The target was ribonuclease VapC from Pseudomonadota.

Target sequence: MILVDSSIWVDHLRQGDPVLSRLLNEGRVLAHPFILGELALGNLRQRDEILGLLADLPQAVVAREGEVLHFIREHALSGSGIGYVDAHLLAATRLTSGTALWTRDKRLAQTAERLKLHAGVLH

Starting minibinder sequence: MTLLQKFKLQAAKGNAVFKIKQNPELYEKYLKEVFAFMKKLEKENPGVKFDYDEEEKELKRQLQ

Backbone model:
Amino acid sequence: MILVDSSIWVDHLRQGDPVLSRLLNEGRVLAHPFILGELALGNLRQRDEILGLLADLPQAVVAREGEVLHFIREHALSGSGIGYVDAHLLAATRLTSGTALWTRDKRLAQTAERLKLHAGVLH
Amino acid sequence: MTLLQKFKLQAAKGNAVFKIKQNPELYEKYLKEVFAFMKKLEKENPGVKFDYDEEEKELKRQLQ
């Protein structure tokens, strides 16, 4: 299973992404409520349809506040240049068995790779 | 087909695979839902025609 970051969703919704399209067709894409929330704050064409589709995808385990704060401390994520939503996605990836995080954000990708949560090369 | 229609189809197929893997007894239900959506797309897009036998074959292959 692949948890897909907001930046990849934005690119897919604008112009398509062949890798994401294949993963969607195979049932390997996880969504997360905070990714839905980030996209909902943007300018979406066909908003209700897109958000409905994302809500109907399989969902990653959502880390509780205490679990995320413990995760940040355990892995020394303070000062790493990632945001709180990014920390939630890393924690969700860890909590969801058989899952890796796919992102185009360089700092988040580097952090995910250090934690062995990065999706690597997707074909 | 539009980019959104392609996204909807890919998600519908993938969600069917995911749900059938969790509940194999619901195979016919989810297959019928995907086929109903494909028929809707054919009506909305003259010139689009799906091979339903090949689509079911591919879905079964993904369930292996």

All structures and outcomes described here were predicted computationally, and none was checked by experiment.

The first variant was K13->Q + G14->V, in binder helix 1. K13 had grazed target N25, and G14 had lain lightly against target L24, N25, E26 and G27. With this pair included, the binder was predicted to fall far short of the baseline, at this point the starting design. No reliable pose emerged. Crowding at position 14 was a plausible cause, but this variant could not separate the two changes.

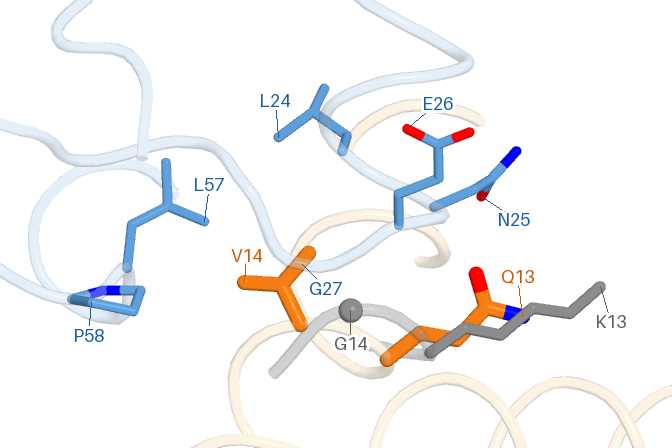
Binder K13->Q + G14->V near target L24, N25, E26 and G27, with old side chains in gray, new ones in orange and target residues in blue. These views use one predicted model apiece and draw its polar contacts as dashes; a bond that most other predictions lack is treated as absent in the text.

G14->Q changed only the glycine that skimmed the target from L24 to G27. Introducing it was predicted to lower binding sharply, and the starting design was kept. The binder could not be placed with confidence. Glycine lets a helix approach a surface very closely, so there was probably too little room for glutamine.

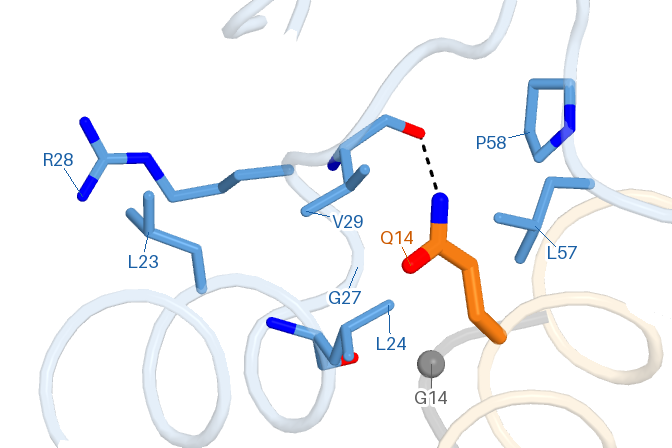
Binder G14->Q beside target L24, G27, L57 and P58.

L4->E replaced a helix 1 leucine that rested against target Q46 and E49. It greatly weakened the modelled interaction and was dropped. With no dependable pose, the cause could only be inferred: the change removed a nonpolar surface and put a negative charge near the target's acidic E49.

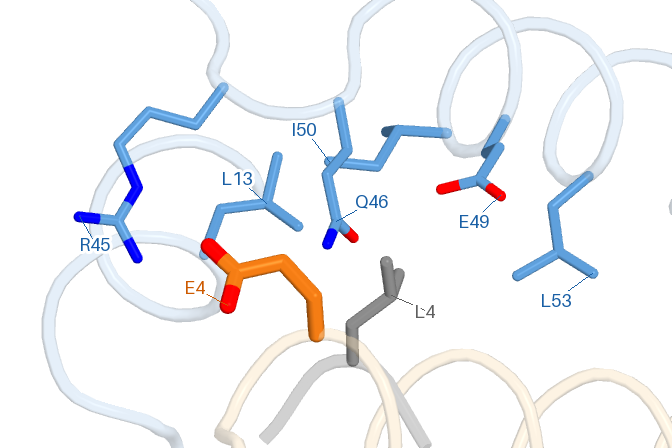
Binder L4->E with target R45, Q46, E49 and I50.

F18->E altered a residue farther along helix 1, whose ring lay on target M1 and P58. Relative to the baseline, the variant was expected to bind far worse, so F18 stayed. Its position on the target was uncertain. A short acidic side chain was probably a poor cover for this largely nonpolar patch.

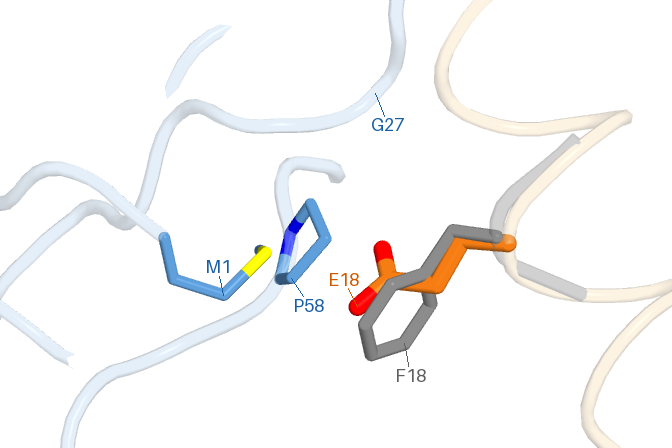
Binder F18->E, laid onto the earlier design's pose, with target M1, G27 and P58.

F18->R + D53->E exchanged the same ring on target M1 and P58, along with a helix 3 aspartate that had no lasting target contact. The pair helped predicted binding and became the baseline. R18 lay against target G27 and P58, while E53 stayed out of the interface. Binder Q10 gained a hydrogen bond to target H12, and binder K13 and V17 settled onto target N25 and E26, respectively. Binder N15 lost its hydrogen bond to the backbone of target D56. Arginine's long stem may have let the helix seat differently, though neither change was tested alone.

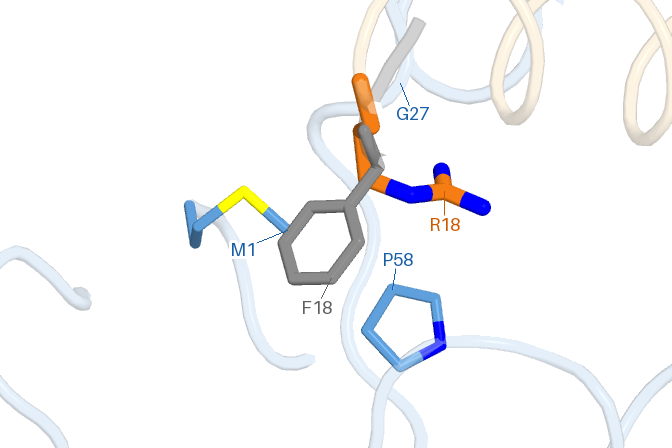
Binder F18->R against target M1, G27 and P58.

K13->T shortened the helix 1 lysine that now leaned on target N25. In predicted binding, the advantage went to the baseline by a wide margin. T13 still touched N25, but binder Q10 lost its bond to target H12 and binder V17 left target E26. Threonine branches near the backbone and suits helices less well than lysine, which may have disturbed these neighbors.

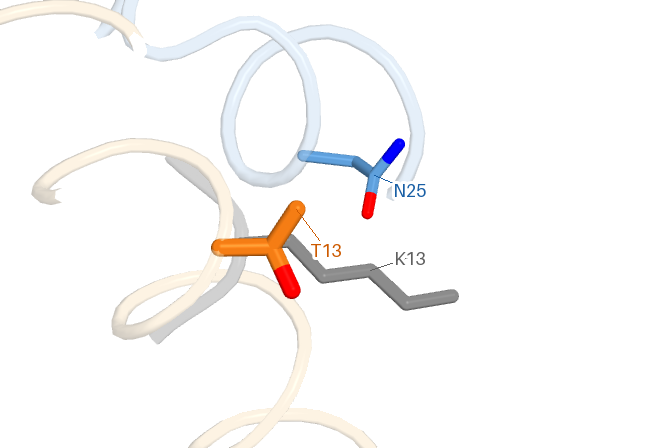
Binder K13->T next to target N25.

F7->H changed the helix 1 ring that sat among target W9, L13, L24, L53 and L54. With histidine there, the binder was expected to trail the baseline badly, and the change was discarded. No trustworthy pose was found. Although aromatic, histidine is smaller and more polar than phenylalanine, likely a poor match for such a hydrophobic pocket.

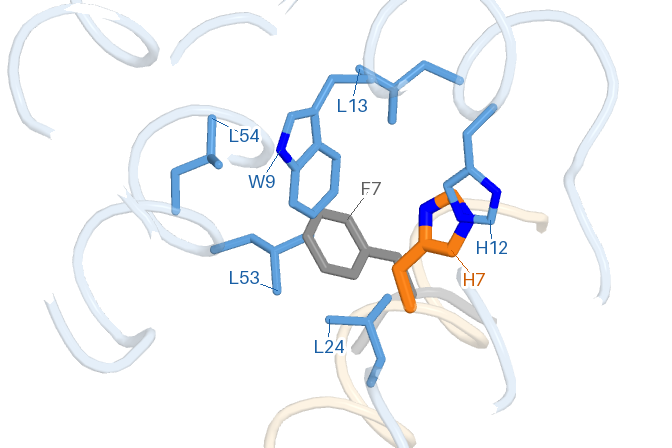
Binder F7->H among target W9, L13, L24, L53 and L54.

L3->Y replaced a leucine near the start of helix 1 that touched target Q15. Introducing it lowered computed binding steeply, leaving the baseline in place. Y3 contacted target L13 and hydrogen-bonded to target H12, while binder Q10 lost its own bond to H12. The bulky tyrosine may have competed for a partner that was already well used.

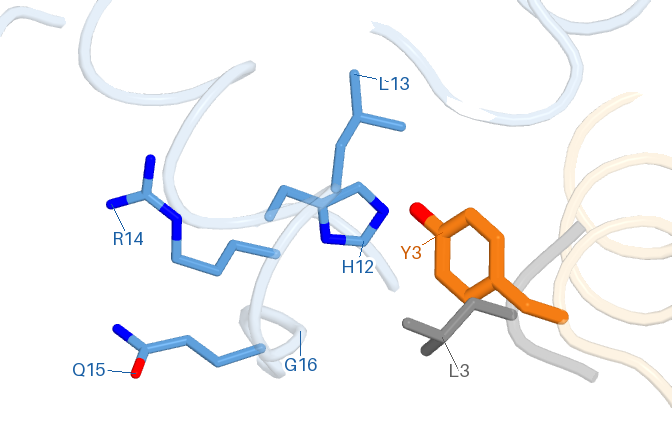
Binder L3->Y near target H12, L13 and Q15.

R18->H + Q62->K changed the arginine on target G27 and P58 and a helix 3 glutamine on target E26. Together they greatly weakened the predicted interaction, and neither was kept. H18 held only P58, and K62 hydrogen-bonded to the backbone of target N25. Binder N15 regained its bond to target D56, but binder Q10, K13 and V17 lost their respective contacts with target H12, N25 and E26. This suggested that helix 1 had slipped back toward its starting arrangement, although either change could have been responsible.

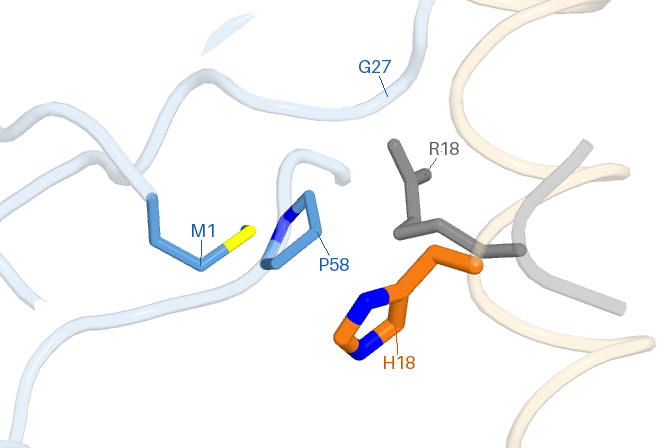
Binder R18->H with target M1, G27 and P58.

G14->V was then tried alone, on a baseline in which the glycine shared a backbone-to-backbone hydrogen bond with target N25. Relative to that baseline, it was predicted to bind far worse and was set aside. V14 only brushed target L24, N25 and L57, and the binder shifted. Despite some new contacts, binder L4 left target E49, binder F7 left target L53, and binder Q10 lost its bond to target H12. The added side chain probably pushed the helix out of its close fit.

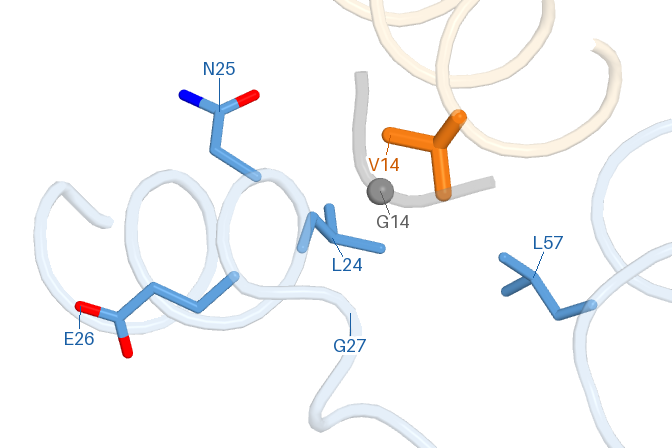
Binder G14->V beside target L24, N25 and L57.

L3->Q put an amide in place of the leucine that touched target Q15. The change helped predicted binding and was carried forward. Q3 kept that contact, reached target L13 and formed a hydrogen bond to the backbone of target G16. Glutamine appeared to suit this spot because its stem could pack while its tip met an exposed loop backbone.

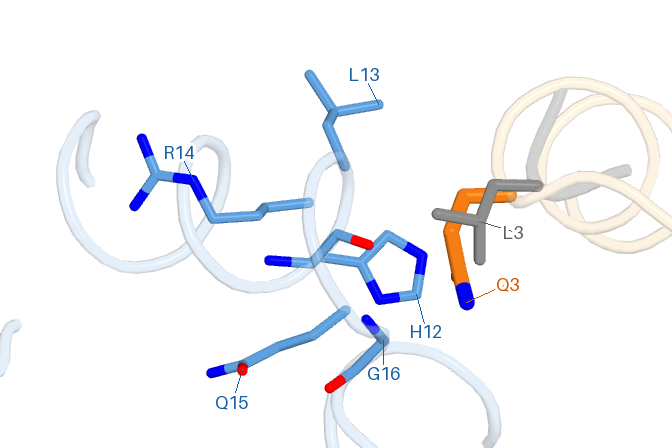
Binder L3->Q with target L13, Q15 and G16.

Q62->N shortened the helix 3 glutamine resting on target E26. Against the baseline, the predicted advantage went to the variant, which became the new baseline. N62 still lay on E26, and binder G14 gained a backbone-to-backbone hydrogen bond with target L24. The shorter side chain may have let helix 1 settle closer, though the contact at position 62 did not itself explain the gain.

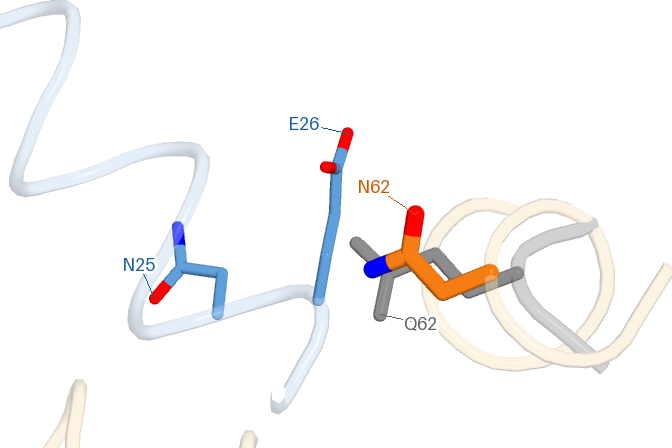
Binder Q62->N near target N25 and E26.

Q3->D replaced the glutamine that lay on target L13 and Q15 and bonded to the backbone of target G16. With aspartate included, the binder was predicted to underperform the baseline, so Q3 remained. D3 made only a glancing contact with L13, and the bond between binder G14 and target L24 disappeared. Aspartate was probably too short to both pack and reach the loop.

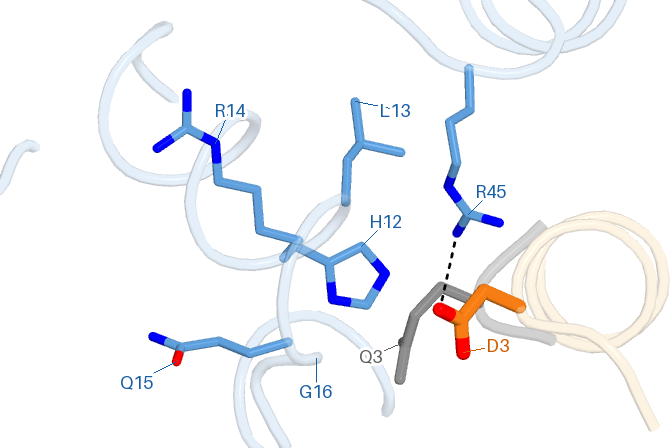
Binder Q3->D with target L13, Q15 and G16.

V17->H changed a helix 1 valine that sat against target E26. Introducing it lowered predicted binding, and it was not retained. H17 kept that contact and added a hydrogen bond to the E26 backbone, but binder G14 lost its bond to target L24. The larger ring may have gained its bond at the cost of the close approach one helical turn away.

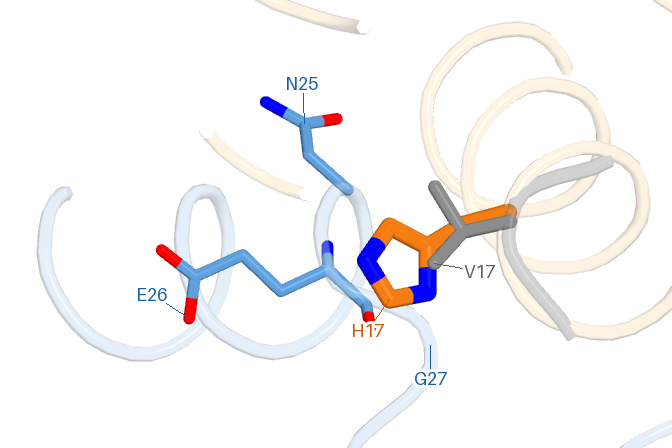
Binder V17->H beside target N25, E26 and G27.

R18->F + E58->S restored the original ring where arginine lay on target G27 and P58, and replaced a helix 3 glutamate that grazed target N25. The pair severely weakened the modelled interaction and was rejected. F18 returned to target M1 and P58, S58 made no stable contact, and binder N15 again bonded to target D56. Binder Q3 left target L13, and binder G14 lost its bond to target L24. This fitted a preference for arginine at position 18, but the second change prevented a firm attribution.

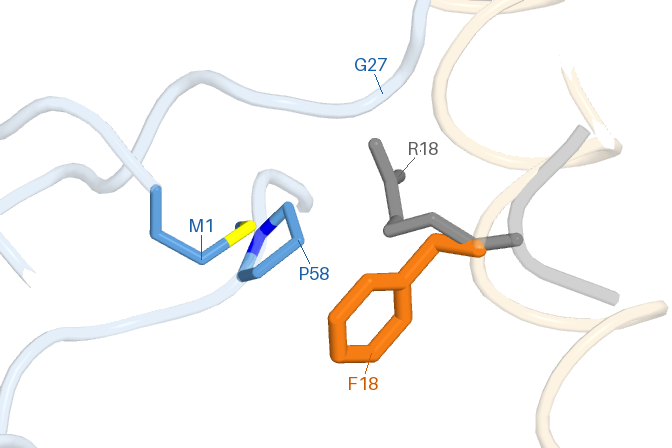
Binder R18->F against target M1, G27 and P58.

F7->W enlarged the ring in the pocket formed by target W9, L13, L24, L53 and L54. Relative to the baseline, the variant was expected to bind much worse, and F7 was kept. W7 touched target H12 and L13 and hydrogen-bonded to H12, but lost the rest of the pocket. The bond from binder G14 to target L24 also went. Tryptophan seemed too large to sit where phenylalanine had.

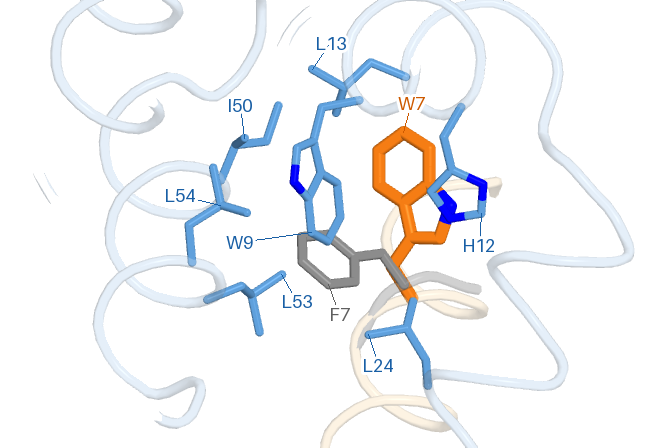
Binder F7->W among target W9, H12, L13, L24 and L53.

F7->M + Q10->V changed the same pocket residue together with the helix 1 glutamine that bonded to target H12 and S21 and lay against target S21 and L24. The combination hurt predicted binding badly and was dropped. M7 touched target W9, H12, L13 and L53 but missed L24 and L54. V10 rested on target L24 and N25, with no side-chain hydrogen bonds, and binder Q3 traded its contacts for a bond to the backbone of target H12. Poorer pocket filling and the lost amide could each have contributed.

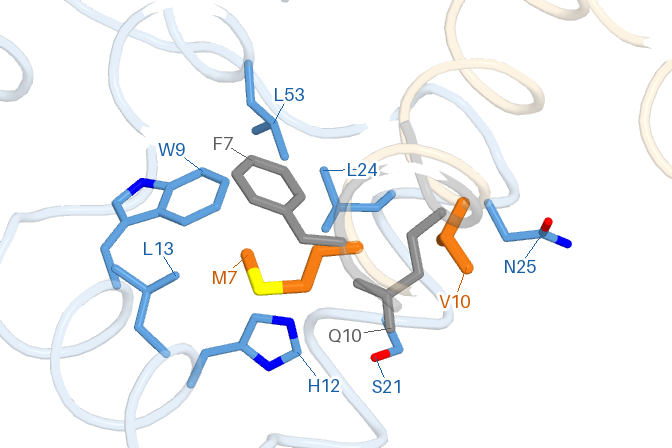
Binder F7->M + Q10->V with target W9, H12, L13, S21, L24 and N25.

F7->N put a small amide in place of the ring that touched target W9 and the surrounding leucines. In predicted binding, the baseline held a large advantage. N7 hydrogen-bonded to target H12 but made none of the pocket contacts. Binder Q3 also lost target Q15 and G16, and binder K8 came off target L53. Contacts gained elsewhere apparently could not make up for an unfilled hydrophobic pocket.

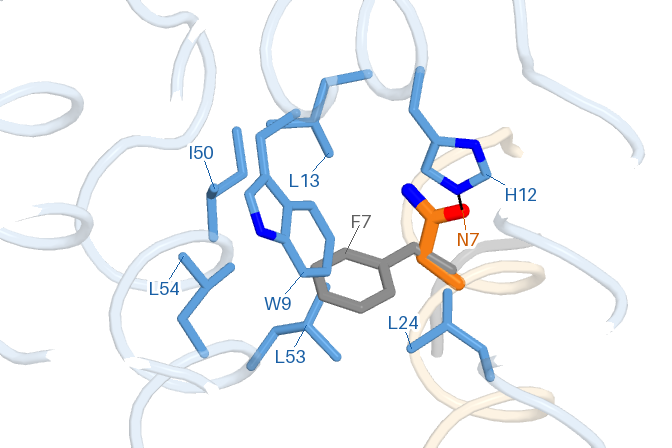
Binder F7->N among target W9, H12, L13, L24, L53 and L54.

The best design overall carried L3->Q + F18->R + D53->E + Q62->N. It was predicted to bind far better than the start, with a confidently modelled interface.

Final sequence: MTQLQKFKLQAAKGNAVRKIKQNPELYEKYLKEVFAFMKKLEKENPGVKFDYEEEEKELKRNLQ

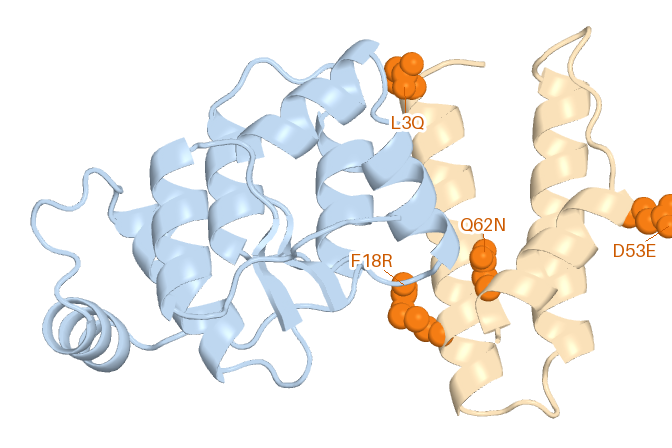
The final complex, with the target in pale blue, the binder in pale orange and side chains that differ from the start as orange spheres.

The predictions favored an interface carried by binder helix 1, with phenylalanine at position 7 filling the pocket of target W9, L13, L24, L53 and L54, and glycine at position 14 letting the two backbones meet near target L24. Glutamine suited binder position 3, where it both packed and bonded to a target loop. Leucine was preferred over glutamate at binder position 4, beside target E49, which also formed a salt bridge with the never-varied binder K8.

The favored binder also had Q10 bonding to target H12 and S21, a long K13 on target N25, a compact V17 on target E26, and R18 on target G27 and P58. The support for Q10 and R18 came only from paired changes. From helix 3, asparagine at position 62 was preferred over glutamine against target E26.

The predictions argued against larger or more polar residues at binder position 7, added bulk at 14, threonine at 13, tyrosine at 3, and acids at 3, 4 or 18. They also disfavored gaining a hydrogen bond at the expense of pocket packing or the close fit of the helix.